The target is the core of the alkylhydroperoxidase AhpD from Pseudomonadota: MSRITVPAREAAPAASQPLLDAVEKQLGVVPNLFRLVALSPAALQGFLGFNGALSKALDVKTRERIAITVAQANGCDYCLSAHTYLGLNLAKIDNTEIALNRRGASSDPKANAAVAFARKITENHGRAAEADLQAVRAAGYTDAQIIEIIAVVAENIYTNMVNIVAGTEIDFPVVLASEAA

The starting design is a 75-residue minibinder: DLSREEMFEIYLKMAIDLYKKRYGEDDPEAYKILAKVAREYVEISDPPYDPRAFENFMQMIIRRLKDPEFVKRLQ

Backbone model:
């Protein structure tokens, strides 16, 4: 049972309903996270706006890899479960890749730099050595793209915090951060 | 405790029951999709298995099985 009540789809605030309709259109489903955030139409609108803008910036595979890395680093079982399922089924990254992403690595050399950087700044509250930043640049990320990586990290920290605070009931196949990748 | 194959069989039966409850029909093509989804669920999930988590997930899927574009994503 969650510590913050997740409203039934139909019982969410009226101002959130068009936003939840958009989530359903895009994802095919309305996961518990979105119904939870829908308690605040402002928070839902802000999150969807941020998420929507970032979807045009970094490719879906890289964004899901980062999401998995950040969820593991923060121990968010809901987020890890959700992004494992979406990684496999939407982004089409396989279980071997997901296991690497949980360790802050990737089999794609360019994405490896992104997730290593994402893990570093997540674990260290934004702090990274000059060498960490140069590794991301050397992998081919522009400064604009580095800002986008940071934004994706922050987006995921937000959802990690919401789900950890609320104890959101997992509505995906359960993957636990405490279980080895 | 129960093996992944035993859990798959239990979960598939649950999924079929949920489908019939929602739509009031037998649909072998839908059941093939439910089997694929239930198999994947068991393969991804860490034990111990929680039937409530499975039900939450499967309800979300079943609700959309009449949408051809959604079904395409699952295949």
């Amino acid at each position: 049972m969650s510590r913050i009540t997740v409203p039934a789809r139909e019982a969410a605030p009226a101002a959130s309903q068009p936003l939840l309709d958009a989530v359903e259109k895009q994802l095919g489903v309305v996961p518990n996270l979105f119904r939870l955030v829908a308690l605040s139409p402002a928070a839902l609108q802000g999150f969807l706006g941020f998420n929507g803008a970032l979807s045009k910036a970094l490719d879906v595979k890289t964004r899901e890899r980062i999401a998995i890395t950040v969820a593991q680093a923060n121990g968010c079982d809901y987020c890890l479960s959700a992004h494992t399922y979406l990684g496999l089924n939407l982004a089409k990254i396989d279980n071997t890749e997901i296991a690497l992403n949980r360790r802050g690595a990737s089999s794609d050399p360019k994405a490896n730099a992104a997730v290593a950087f994402a893990r570093k700044i997540t674990e260290n509250h934004g702090r990274a050595a000059e060498a960490d930043l140069q590794a991301v640049r050397a992998a081919g990320y522009t400064d604009a793209q580095i800002i986008e990586i940071i934004a994706v990290v922050a987006e995921n920290i937000y959802t990690n915090m919401v789900n950890i605070v609320a104890g959101t009931e997992i509505d995906f196949p359960v993957v636990l951060a405490s279980e080895a990748a | 405790d129960l093996s992944r194959e035993e859990m798959f069989e239990i979960y598939l039966k649950m999924a079929i029951d949920l489908y019939k409850k929602r739509y009031g029909e037998d649909d072998p093509e839908a059941y093939k999709i439910l089997a694929k989804v239930a198999r994947e669920y068991v393969e991804i999930s860490d034990p111990p298995y929680d039937p409530r988590a499975f039900e939450n997930f499967m309800q979300m899927i079943i609700r959309r099985l009449k949408d051809p574009e959604f079904v395409k994503r699952l295949q």

The site has three parts: a helix end and loop at target residues 24 to 32, a helical face carrying Y85, L88 and N89, and a long loop near the C terminus, from E169 to A180. The binder sets its second and third helices, and the loop between them, against the latter two, while its third and fourth helices meet the first. All structures and binding effects here are computed predictions, not experimental measurements. Each step edits the best design so far, called the parent.

Step 1 changes D to Q at position 46, and the variant shows much better predicted binding. In the binder's loop, D46 pairs backbone to backbone with target V174, hydrogen bonds to the L176 backbone and rests against E179. Q46 keeps only the pairing, but elsewhere binder Y41 gains contact with target F172, and binder A53 and N56 engage target I170. Removing a negative charge beside target E179 may let the interface settle better. Q46 is carried forward.

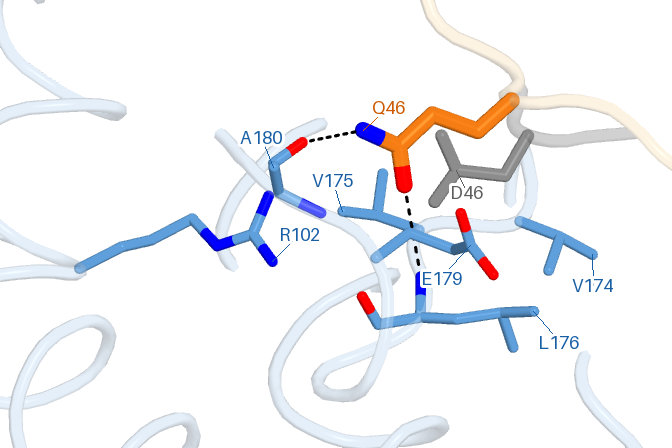
D to Q at position 46 beside target V174, L176 and E179, with the old side chain gray, the new one orange and target residues blue. The close-ups each come from a single predicted structure, whose polar contacts are dashed; only those that persist from model to model count as bonds in the text.

Following F to M at position 57 in step 2, predicted binding is greatly reduced. From the binder's third helix, F57 lies against target Y85, D171, F172 and P173. The variant cannot be placed reliably on the target, which suggests that flexible methionine is a poor substitute for a flat ring among these cyclic side chains.

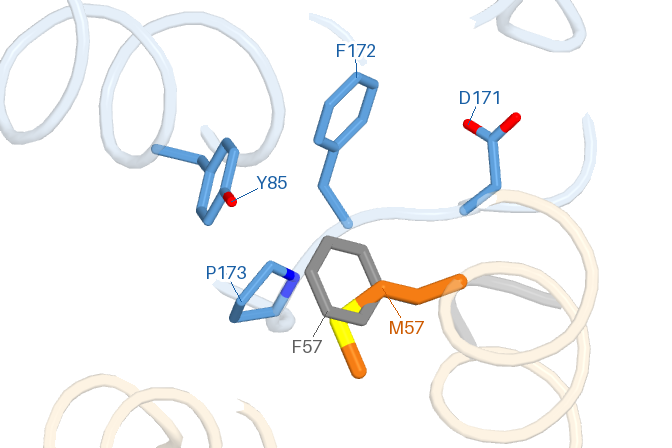
F to M at position 57, overlaid on the parent's pose, with target Y85, D171, F172 and P173.

Step 3 models R to H at position 73, and it appears to impair binding severely. R73, in the binder's fourth helix, hydrogen bonds to the backbone of target K25 and Q26. With histidine, no dependable binding arrangement emerges; it is probably too short to supply those bonds.

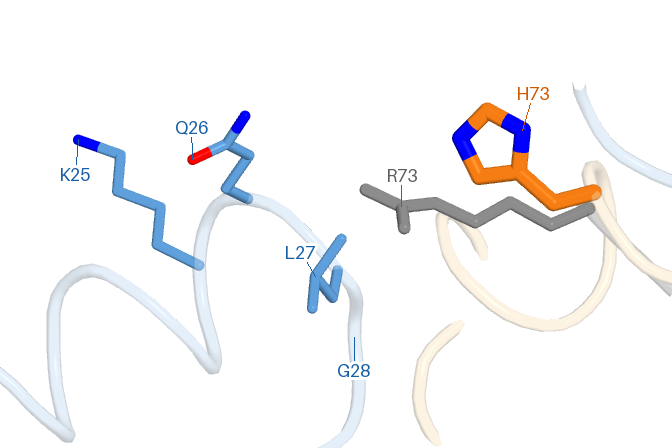
R to H at position 73, with target K25, Q26, L27 and G28.

With I to V at position 44 in step 4, the binder loses much of its predicted affinity. I44, in its second helix, fits against target Y85, L88 and P173. Valine is only one carbon smaller, yet the variant's placement becomes uncertain, so this hydrophobic patch may need filling closely.

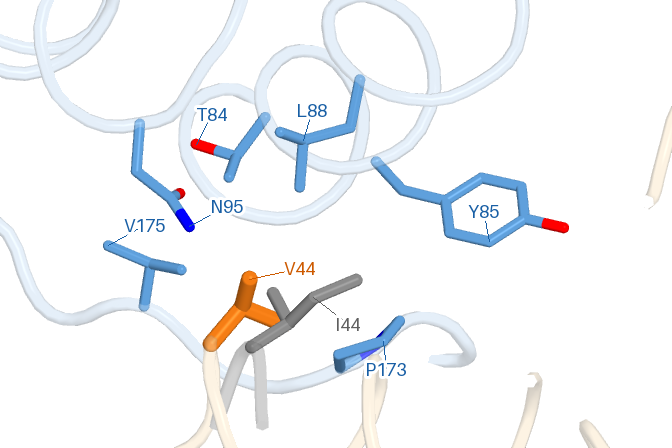
I to V at position 44, with target Y85, L88 and P173.

Applied to the parent in step 5, D to E at position 17 and Q to D at position 46 are predicted to disfavor binding. Position 17, in the binder's first helix, has no lasting target contact with either residue. D46 regains target L176 and E179, but binder A53 and N56 lose target I170, and binder M60 loses target P31. Step 1 makes the restored aspartate the likelier cause.

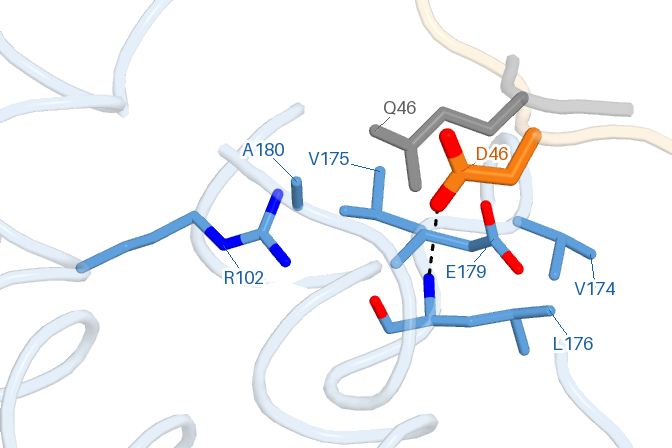
Q to D at position 46, with target V174, L176 and E179.

In step 6, R to N at position 64 appears to impair modeled binding sharply. In the parent, this third-helix arginine forms a salt bridge with target E24 and a hydrogen bond to the G28 backbone. The variant has no well-defined position on the target, plausibly because asparagine lacks both the charge and the reach.

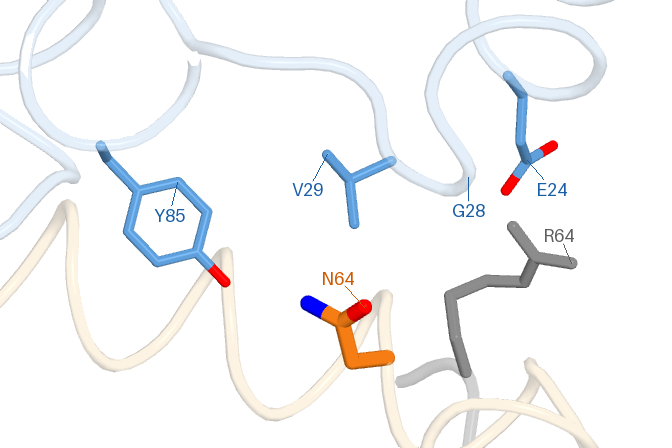
R to N at position 64, overlaid on the parent's pose, with target E24, G28 and V29.

Step 7 combines S to W at position 45 with F to Y at position 57, and the variant shows far poorer predicted binding. Binder S45 only grazes target P173 and V174, whereas binder F57 sits centrally, against target Y85 and F172. No convincing complex results. The bulky indole or the added hydroxyl could be hard to accommodate, but their effects cannot be separated.

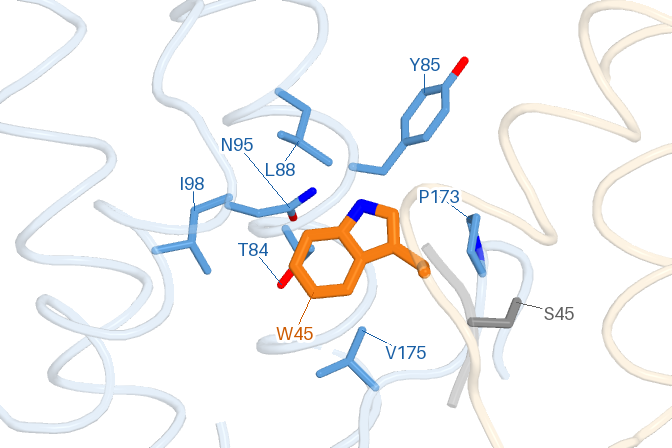
S to W at position 45, overlaid on the parent's pose, with target L88, P173 and V175.

Following F to K at position 70 in step 8, computed binding falls steeply. F70, in the binder's fourth helix, covers target G28 and V29, and with lysine the binder's placement is unresolved. Glycine leaves the backbone exposed, a surface that likely suits a flat ring better than a charged chain.

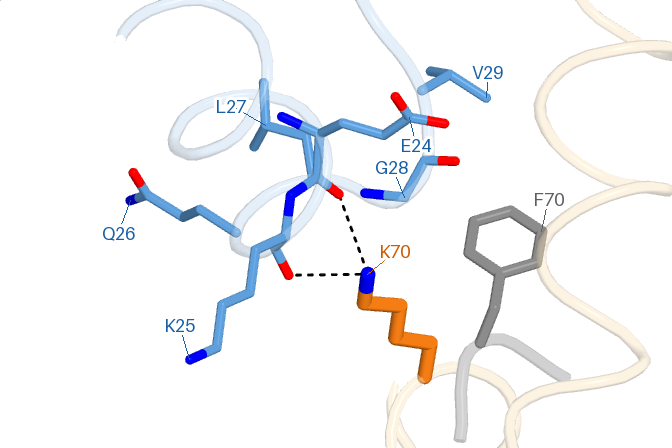
F to K at position 70, with target L27, G28 and V29.

Step 9 models M to E at position 60, which appears to weaken binding greatly. From the binder's third helix, M60 nestles against target V29, P31 and D171. The variant yields no trustworthy complex. Glutamate would put a negative charge among nonpolar groups and beside an aspartate, both likely penalties.

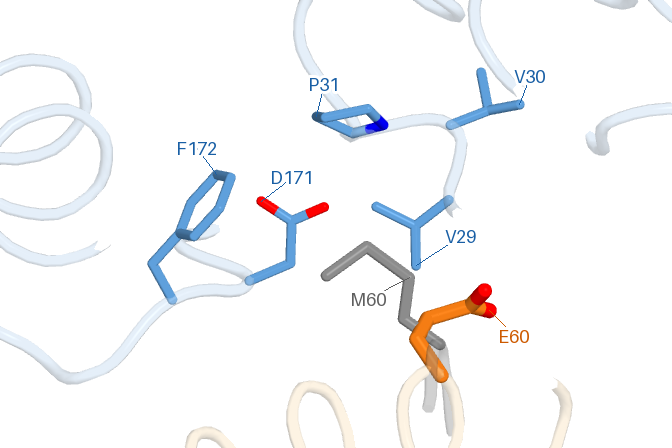
M to E at position 60, with target V29, P31, D171 and F172.

With R to N at position 73 in step 10, the binder suffers a large loss of predicted affinity. The arginine's bonds to the backbone of target K25 and Q26 give way to an uncertain placement. Asparagine can donate hydrogen bonds, as can histidine, so length or positive charge is probably what both lack.

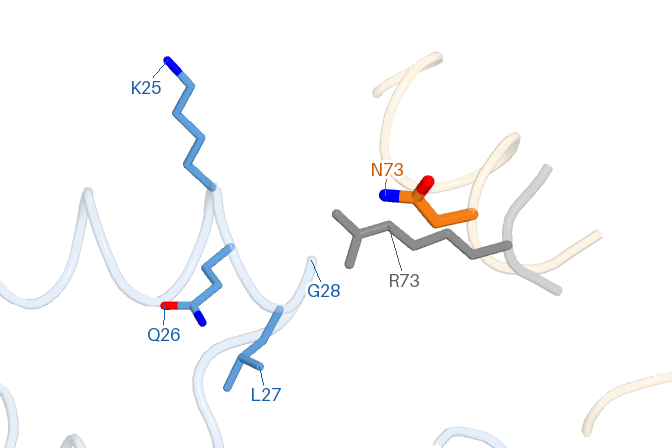
R to N at position 73, with target K25, Q26, L27 and G28.

Applied to the parent in step 11, Y to V at position 41 strongly disfavors modeled binding. Y41 extends from the binder's second helix onto target F172 and P173. The valine variant finds no clear seat, presumably because a short, branched side chain cannot span that distance.

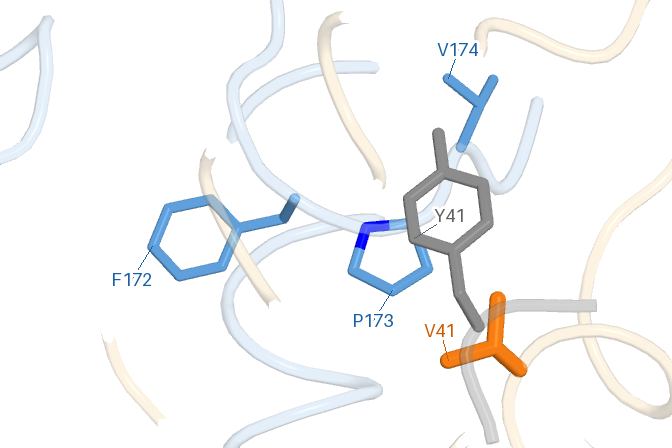
Y to V at position 41, with target F172, P173 and V174.

In step 12, P to V at position 47 appears to improve predicted binding. The binder's loop proline makes no consistent target contact, whereas valine lies against target V174 and L176. This new hydrophobic contact may outweigh the loss of others, between binder Y41 and target F172 and between binder A53 and target I170. V47 joins Q46 in the parent.

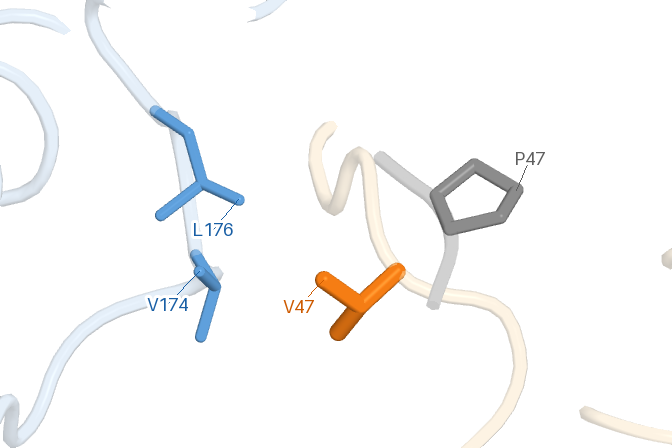
P to V at position 47, with target V174 and L176.

Step 13 changes E to Q at position 40, and the variant shows poorer predicted binding. Either side chain hydrogen bonds from the binder's second helix to target N89, so the local contact does not explain the result. Farther away, binder R64 loses its salt bridge with target E24 and binder R73 its bond to target K25, perhaps reflecting a shift in seating.

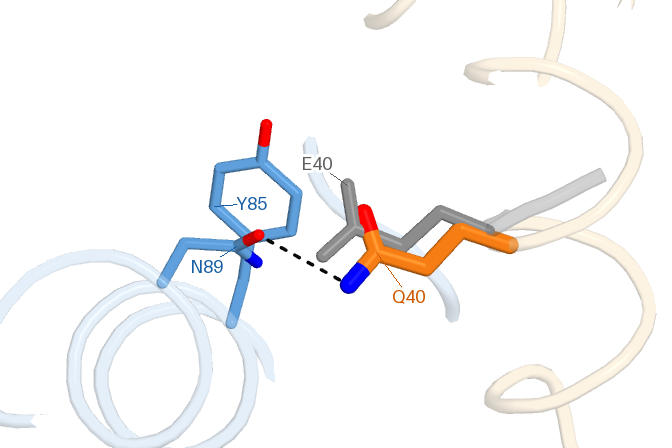
E to Q at position 40, with target Y85 and N89.

Following Y to N at position 49 in step 14, expected binding is much reduced. Neither residue at this binder loop position holds a contact with the target, so the interface offers no explanation. Tyrosine may instead support the loop's own shape.

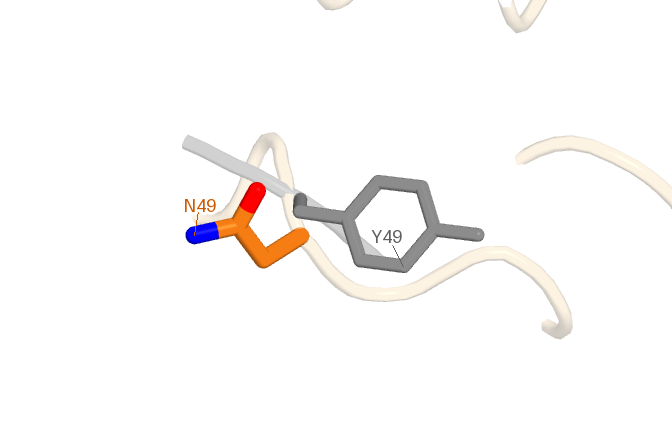
Y to N at position 49, with no target residue near enough to draw.

Step 15 models Q to N at position 46, and it appears to impair binding. In the current parent, Q46 pairs with the target's V174 backbone, touches V175 and hydrogen bonds to the backbones of L176 and A180. Asparagine keeps all but the A180 bond and adds contact with target E179, while binder S45 gains a bond to target V174. Since this neutral residue also trails glutamine, length may matter here as well as charge.

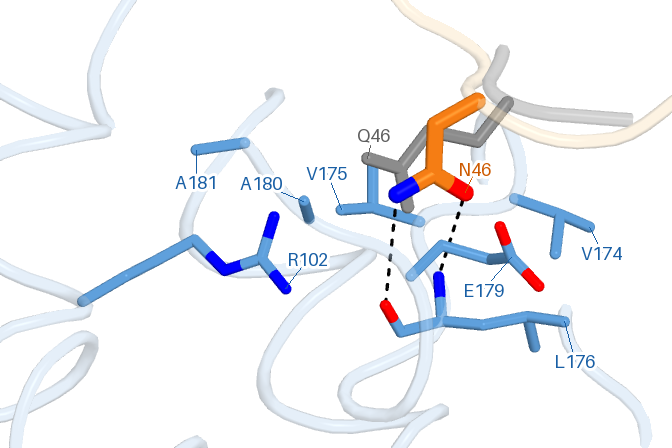
Q to N at position 46, with target V174, V175, L176, E179 and A180.

With Q to G at position 46 and M to K at position 60 in step 16, predicted affinity drops sharply. The edits remove the glutamine that reaches along target V174 to A180 and the methionine that lies against target V29, P31, D171 and F172. The resulting complex is too uncertain to interpret. A looser loop, a buried charge or both could be responsible.

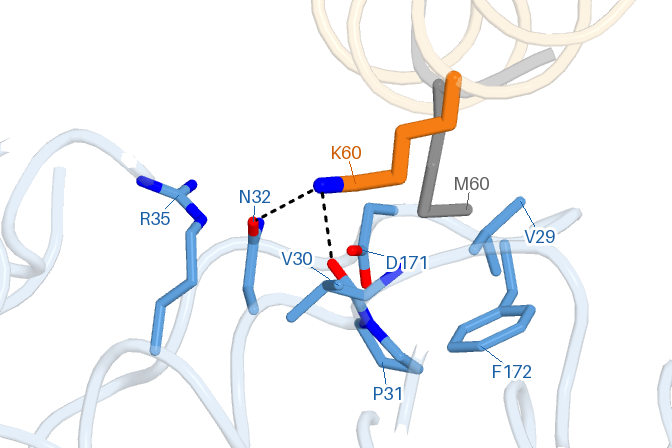
M to K at position 60, with target V29, P31, D171 and F172.

Applied together in step 17, S to T at position 45 and D to E at position 50 are predicted to favor binding. Where binder S45 only brushes the target, T45 presses against P173 and hydrogen bonds to the V174 backbone. Binder position 50 stays at the fringe of target V174, and binder Y41 recovers target F172. Threonine's extra methyl is a plausible contributor, but neither edit is tested alone. Both are carried forward.

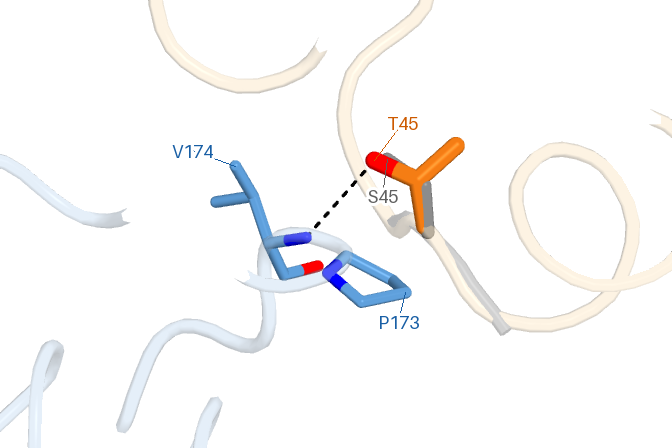
S to T at position 45, with target P173 and V174.

In step 18, A to E at position 35 appears to impair computed binding severely. Neither residue, in the binder's second helix, engages the target consistently, yet binder Y41 loses target F172 and binder N56 loses its bond to target I170. The effect seems indirect, perhaps because a larger, charged side chain disturbs the binder's own packing.

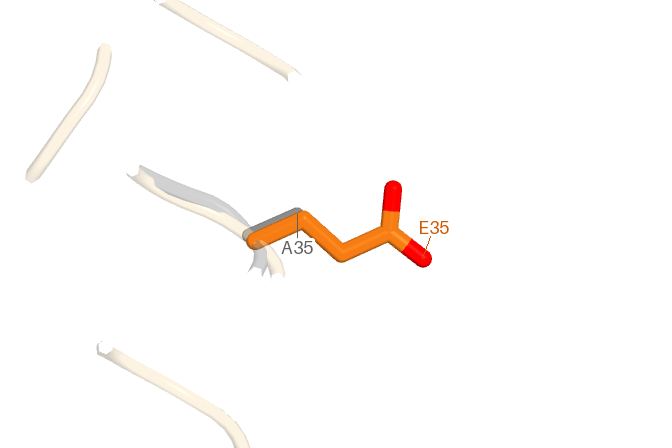
A to E at position 35, with no target residue near enough to draw.

The best design overall comes from step 17. It carries T45, Q46, V47 and E50, and is predicted to bind far better than the starting design, with a confidently modeled interface.

Its sequence is: DLSREEMFEIYLKMAIDLYKKRYGEDDPEAYKILAKVAREYVEITQVPYEPRAFENFMQMIIRRLKDPEFVKRLQ

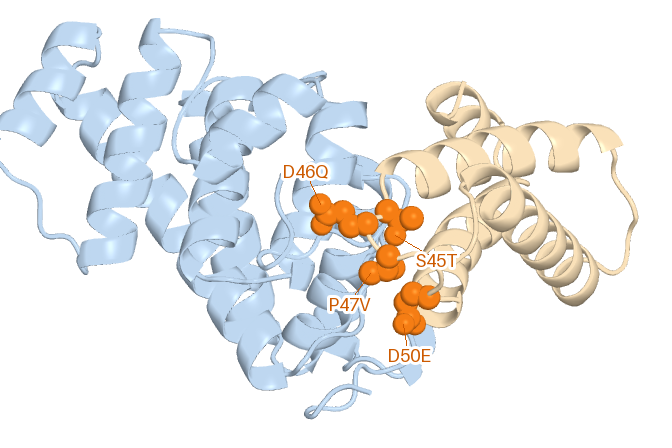
The whole final complex, with the target pale blue, the binder pale orange and side chains that differ from the start as orange spheres.

For this target, the predictions favor a closely fitted hydrophobic center. Binder Y41 and F57 supply aromatic rings against target F172 and P173, binder I44 fills the space beside target L88, and binder M60 and F70 cover the region around target V29. Along the target's C-terminal loop, they favor backbone pairing with V174, a long neutral amide at binder position 46 and a small hydrophobic residue at 47, with T45 and E50 supported only as a pair. At the edges, they favor long, positive side chains at binder positions 64 and 73, reaching target E24 and the nearby backbone, and glutamate at binder position 40 facing target N89. Binder R52 and N56 also engage target E169 to D171, though no edit tests them.

The predictions argue against shortening these anchors, putting charge into the hydrophobic contacts, or placing aspartate at binder position 46, near target E179. They also favor keeping binder A35 and Y49: a residue that makes no target contact is not necessarily free to change.